# Side-chain swaps in a minibinder against an FlgD Ig-like domain-containing protein

The target was an FlgD Ig-like domain-containing protein from Streptomyces.

Target sequence: MKLPATDQNTGGSNGRWAVDRFGGHIAYLNGTYGEVSIVPSGVPTSPLAQMEAQVYSPSVIGRSMPWAPVWQLNKPSTWTLALTTGSGTVLRTLTGSSTGAAVRPAWDGTTDTGAGAGSGPFTWRLTAHPRDGQGPDLTLSGTITLG

Starting binder: HRRRRNFSRRELRRVRRLFMRLARERTPSQFRRARRILEEEYGMSRREAFDILDDFYELLEDFAEEAAKGLTKRIVRSFNDRLDDIIEKVLASR

Here is the predicted structure of the unmutated complex.
Amino acid sequence: MKLPATDQNTGGSNGRWAVDRFGGHIAYLNGTYGEVSIVPSGVPTSPLAQMEAQVYSPSVIGRSMPWAPVWQLNKPSTWTLALTTGSGTVLRTLTGSSTGAAVRPAWDGTTDTGAGAGSGPFTWRLTAHPRDGQGPDLTLSGTITLG
Amino acid sequence: HRRRRNFSRRELRRVRRLFMRLARERTPSQFRRARRILEEEYGMSRREAFDILDDFYELLEDFAEEAAKGLTKRIVRSFNDRLDDIIEKVLASR
């Protein structure tokens, strides 16, 4: 993506320009009413990053009450979430794509074969691939305790 | 178009500035600041605040994708209309 040559406004209107941290977008003011407009700069967008997460250890989960963490990222992604045992065996893999920037899986506590995963500690690993194709994958990990 | 007589211009501009500040600096600290404001000043639950902020992030990415094909007045108007919808959801939750 490249910055159009005519989009930089320094002239007789009150245009002002701002670019995000990595130059992926330009914001400018609509001078008459003070509204802000955002345009792409043509510079690569920011790498995937976590803004904030809500990850909890559920006491009971099932189809009617799944484990439903939220990872708010800074841009949309396709993602894989792996649930593994303490020994490293992957019990369940969930995949998805976000239309917004948040990753919102739902796990009913079953393995890939459909059996119940049981109680105890599980390691989760989220790998997110940016939808815009810009920058590396983001990998996050942690633990939860079911039961 | 939406009529906005249920909310003052001052209220609309204040919420708009919250989102535009976040657009200019998309960092974890600015996200958390915006989330707290939505919770504390506009009465949103943590989940509602995340949903609203995620809607805004999606709007930014949709705008970037459309504008990459060529920036037009229609694309800018669409962005501003969708942002106004988000702002009204925030004010309606108070």

All structures here were predicted, and every judgment of binding was computed from them rather than measured.

## R24Y

Binder R24, in helix 1, grazed target D20. With R24Y, predicted binding held steady. The tyrosine brushed target H25, and a shifted pose brought binder L60 against target P40. Neither side chain made much contact, which may explain the tolerance. The starting design remained the running best.

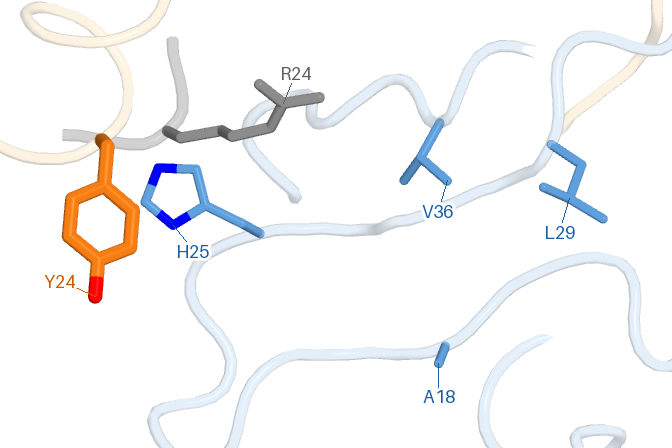
R24Y near target H25, L29 and V36, with the old side chain gray, the new one orange and target residues blue. Only one of the repeated predictions is pictured each time, with dashes for its possible hydrogen bonds; the text counts only contacts that most of the models share.

## R35N+Y57H+L71D

Binder R35 (helix 2) formed a salt bridge with target E52, Y57 (helix 3) lay against target M51, L73, N74 and A101, and loop residue L71 touched target V39. With R35N+Y57H+L71D in place, predicted binding fell sharply. No reliable pose emerged, and the variant was dropped. Losing a charge pair, shrinking a ring or charging a nonpolar contact could each have hurt.

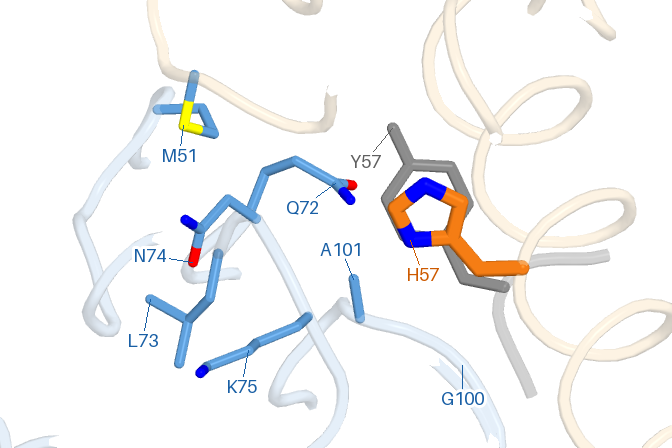
Y57H beside target M51, L73, N74 and A101.

## F50L

Binder F50, in helix 3, rested on target E52, Q54, V70 and Q72. The predictions marked F50L as probably a much worse binder. The complex could not be modelled with confidence, suggesting that leucine could not replace the ring's broad, flat surface across these strands. F50 stayed.

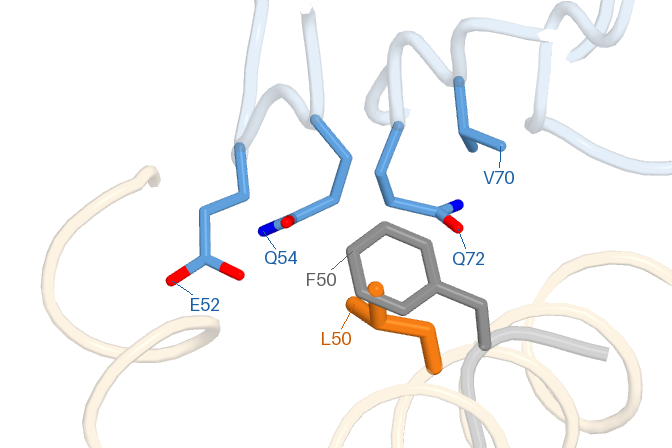
F50L with target E52, Q54, V70 and Q72.

## E58D

Binder E58, in helix 3, lay against target loop residues T99 and G100. With E58D, modelled binding was about unchanged. The shorter acid only skimmed target G100 and A101. As the pose moved, binder R46 and D54 lost their packing against target Q54 and A102, respectively. Those contacts seemed dispensable, but the swap was not kept.

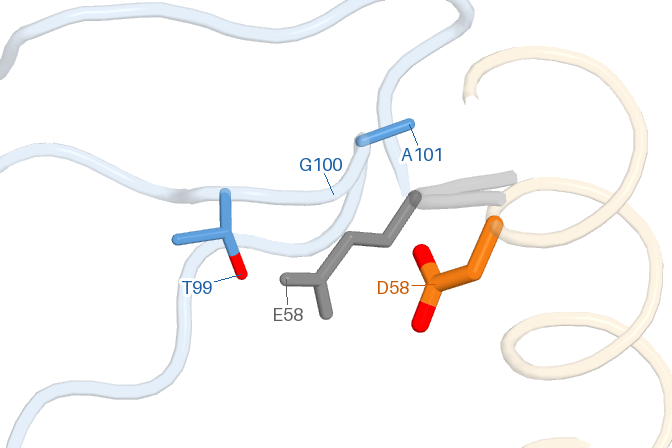
E58D beside target T99, G100 and A101.

## E58S

Serine next replaced the same glutamate beside target T99 and G100. With E58S in place, predicted binding stayed level. S58 just reached target G100, so neither length nor charge appeared essential here. The running best was unchanged.

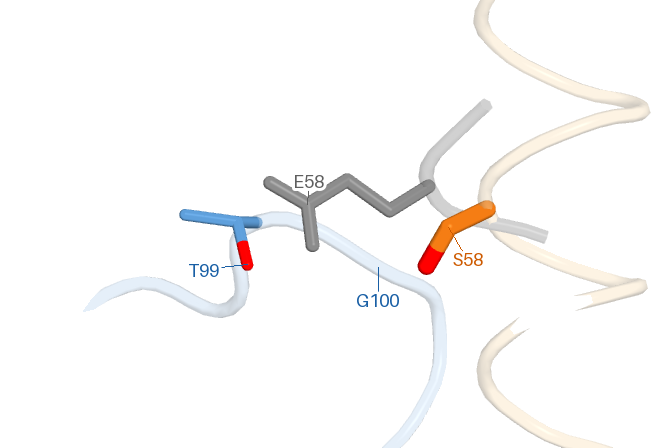
E58S beside target T99 and G100.

## E61F+K69P+I75V

Binder E61 (helix 3) touched target P76, while K69 (loop) and I75 (helix 4) had no consistent partner. E61F+K69P+I75V was predicted to be a better binder and became the running best. In a shifted pose, F61 lay against target K75, P76, G100 and A101, while P69 and V75 stayed off the interface. A ring plausibly suited this proline-containing patch, but no variant separated the three swaps.

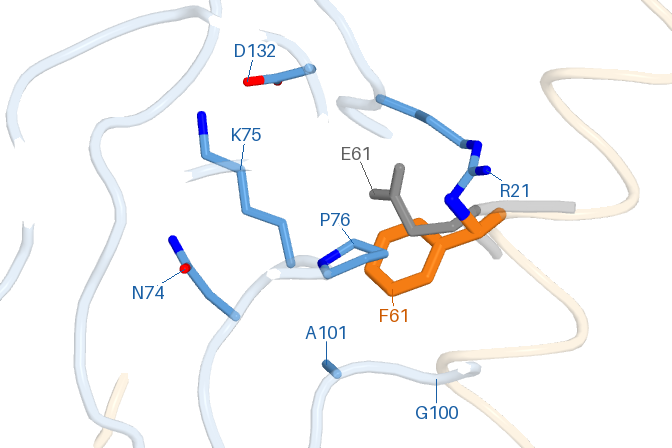
E61F among target K75, P76, G100 and A101.

## G70A

Binder loop residue G70 had no lasting contact with the target. With G70A, predicted binding improved, and the swap was carried forward. A70 found no partner either; the pose moved and binder F61 left target A101. The contacts did not explain the gain, though alanine may have stiffened the loop.

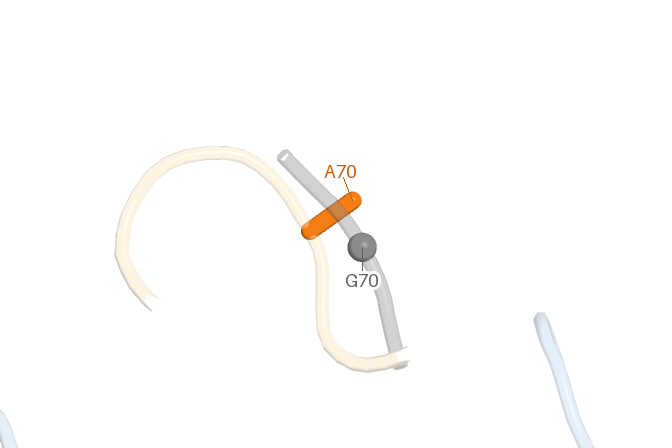
G70A, with no target residue close enough to draw.

## F31V

Binder F31, in helix 2, sat against target M51, E52 and Q72. With F31V in place, computed binding fell steeply. No dependable pose was found. Valine was probably too short to span these strand residues, and its branched shape also suits helices poorly. F31 was retained.

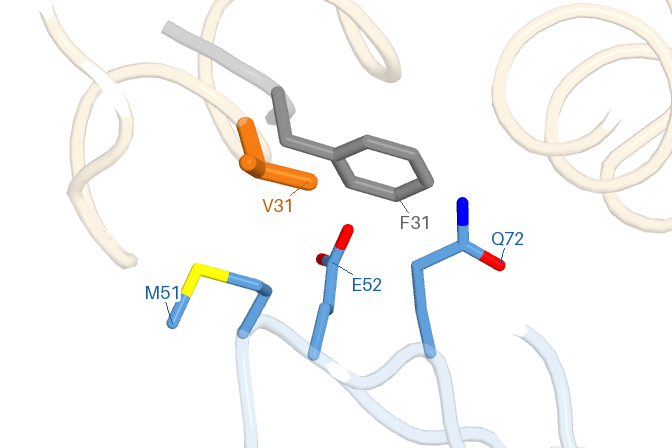
F31V with target M51, E52 and Q72.

## R2Q

Binder R2, in the N-terminal loop, made no consistent target contact. Modelling marked R2Q as probably a worse binder, and it was discarded. Q2 was also unengaged, but in the altered pose binder D54 lost its hydrogen bond to target Q72, and binder R47 approached the likewise positive target R104. Both changes could have hurt, though their link to this distant swap was unclear.

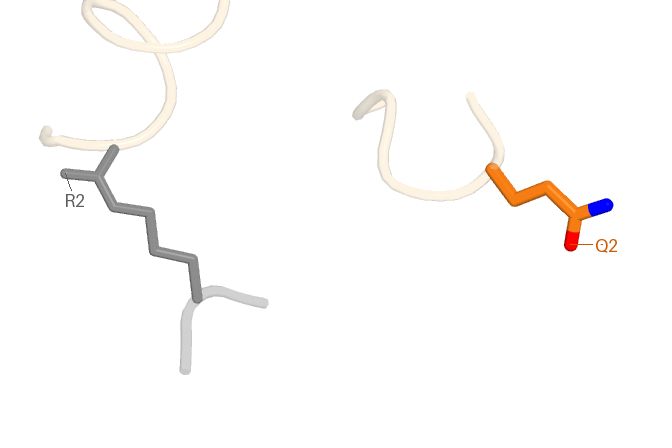
R2Q, with the old binder laid onto the new pose and no target residue close enough to draw.

## R26D

Binder R26, in the loop before helix 2, lightly touched target M51. With R26D, predicted binding improved, giving a new running best. D26 settled against target N74 as the pose shifted. Binder E58 gained a hydrogen bond to target T99 and binder E65 a salt bridge to target R131, while binder D54 lost its bridge to target R104. The short acid may have suited the asparagine amide, although the wider rearrangement could also have contributed.

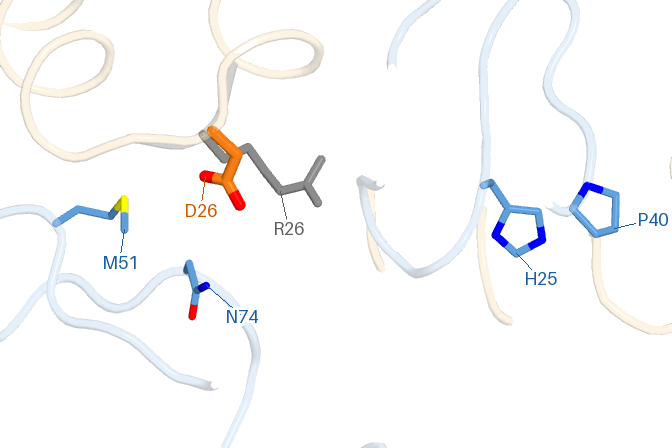
R26D near target M51 and N74.

## F50W

Binder F50 still covered target E52, Q54, V70 and Q72. With F50W in place, modelled binding stayed level. W50 hydrogen-bonded to target E52 and added A53 to its packing, but lost Q72. Binder R47 also pressed against target R104, a like charge. Taken with F50L, this suggested that a broad aromatic face was what mattered. The running best kept F50.

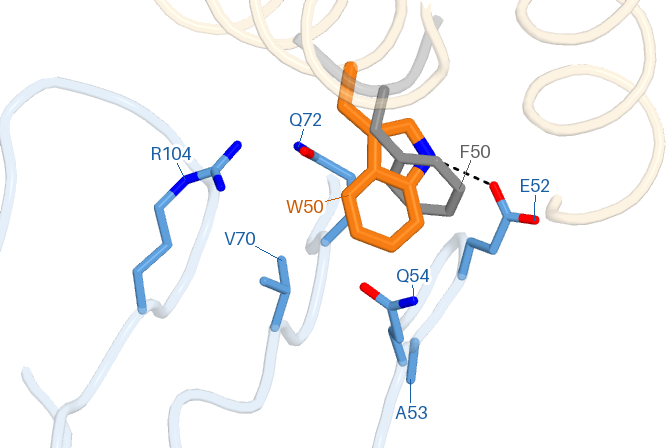
F50W among target E52, A53, Q54, V70, Q72 and R104.

## F31Q

Glutamine replaced the helix 2 ring that lay on target M51, E52 and Q72. F31Q was predicted to be a far worse binder and was set aside. It could not be placed reliably on the target. A flexible polar chain had fared as poorly as a small nonpolar one, pointing to a need for the ring's large hydrophobic surface.

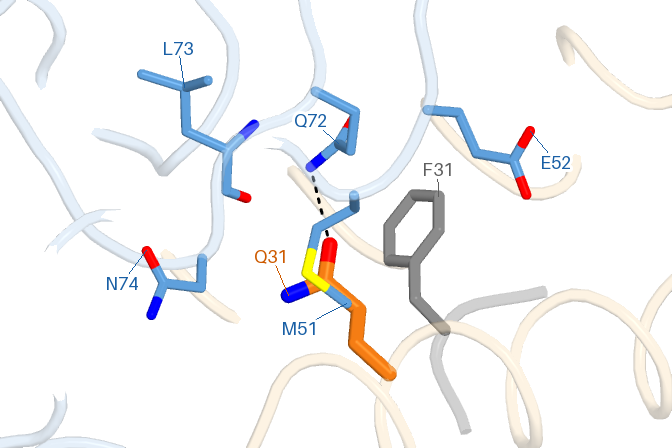
F31Q near target M51, E52 and Q72.

## E65Q

Binder E65, late in helix 3, formed a salt bridge with target R131. With E65Q, computed binding improved, and the swap joined the running best. The pose shifted, and Q65 gave up the bridge and merely brushed target D132. Removing a negative charge near that aspartate may have outweighed the lost pairing.

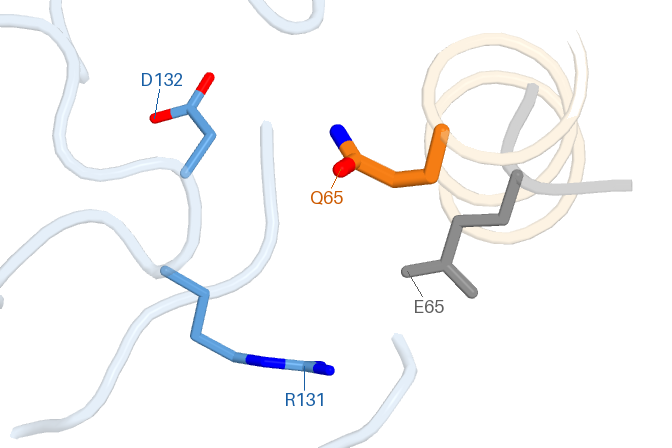
E65Q beside target R131 and D132.

## R32K

Binder R32, in helix 2, leaned on target E52. With R32K in place, predicted binding stayed level. Lysine preserved the contact despite a change in pose, presumably because it offered a similar long, positive chain. It was not carried forward.

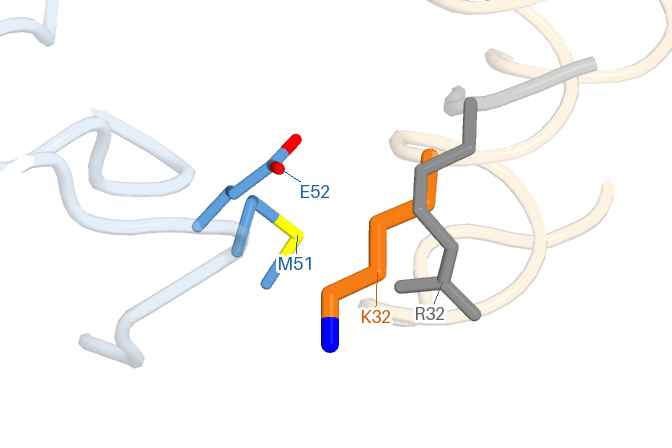
R32K beside target M51 and E52.

## P28W+E58Q+F79L

Binder P28 (helix 2) rested on target M51, E58 touched target G100 and hydrogen-bonded to target T99, and F79 (helix 4) grazed target Y28. The predictions marked P28W+E58Q+F79L as probably a much worse binder. It gave no trustworthy pose and was dropped. Earlier tolerance at position 58 made crowding by W28 or poorer packing around L79 more plausible causes, but none was isolated.

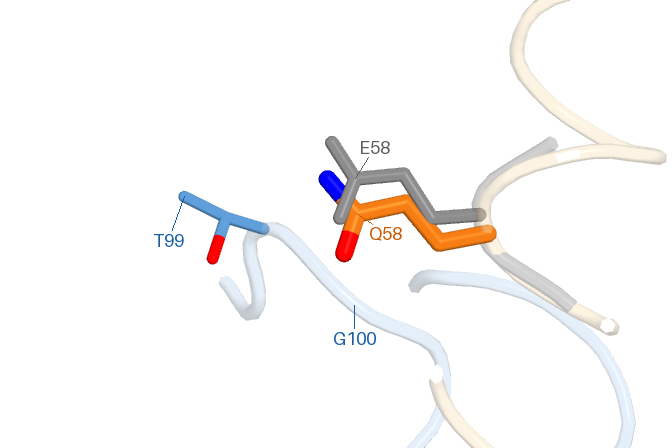
E58Q beside target T99 and G100.

## R32L

Leucine replaced binder R32 where it met target E52. With R32L, predicted binding held steady. L32 scarcely reached E52, and the shifted pose put binder R47 near target R104. Positive charge at position 32 therefore seemed unnecessary. The swap was not kept.

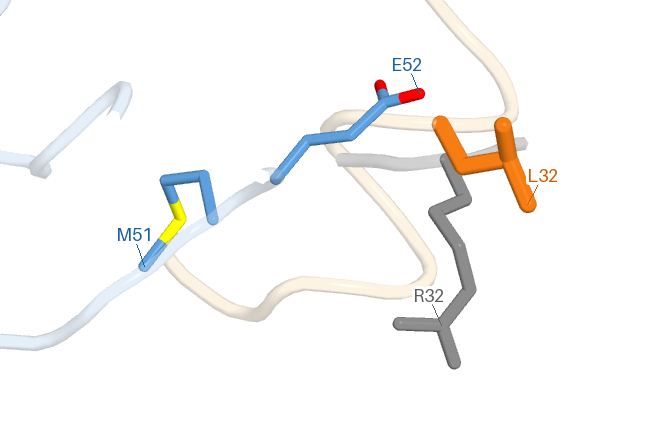
R32L beside target M51 and E52.

## The resulting design

The overall best carried R26D+E61F+E65Q+K69P+G70A+I75V. Its interface was modelled with confidence, and it was predicted to bind far better than the start.

Final binder: HRRRRNFSRRELRRVRRLFMRLAREDTPSQFRRARRILEEEYGMSRREAFDILDDFYELLFDFAQEAAPALTKRVVRSFNDRLDDIIEKVLASR

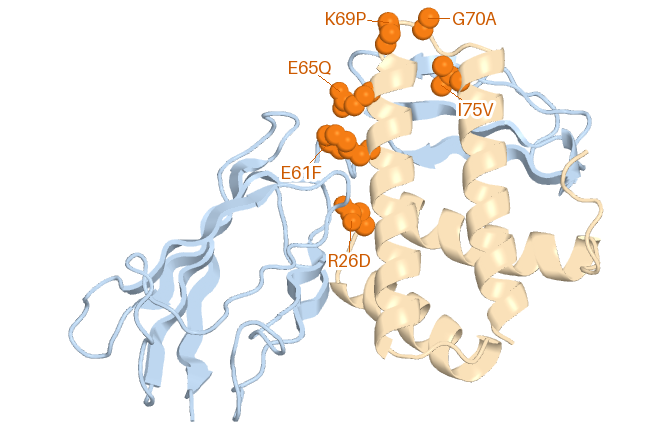
The whole final complex, with the target pale blue, the binder pale orange and side chains that differ from the start as orange spheres.

## What the predictions favored

The clearest preference was for aromatic rings over the target's strands: binder F31 on target M51, E52 and Q72, and phenylalanine or tryptophan at binder position 50 on target E52, Q54 and V70. Around them, binder R35 and D51 formed salt bridges with target E52 and R104, respectively. Binder D54 hydrogen-bonded to target Q72 and the A101 and A102 backbone, and binder Y57 lay on target N74 and A101. None of these four was swapped alone.

Toward the target's loops, the predictions favored aspartate at binder position 26, which ended up hydrogen-bonded to target N74, and neutral glutamine over glutamate at 65. Binder F61, favored as part of a triple swap, finished against target P44, P76, R131 and D132. Alanine was preferred to glycine at binder position 70, while 32 and 58 tolerated each single swap tried.

The predictions argued against smaller, nonaromatic side chains at binder positions 31 and 50, against the combinations R35N+Y57H+L71D and P28W+E58Q+F79L, and against assuming that a residue outside the interface, such as binder R2, could be changed without cost.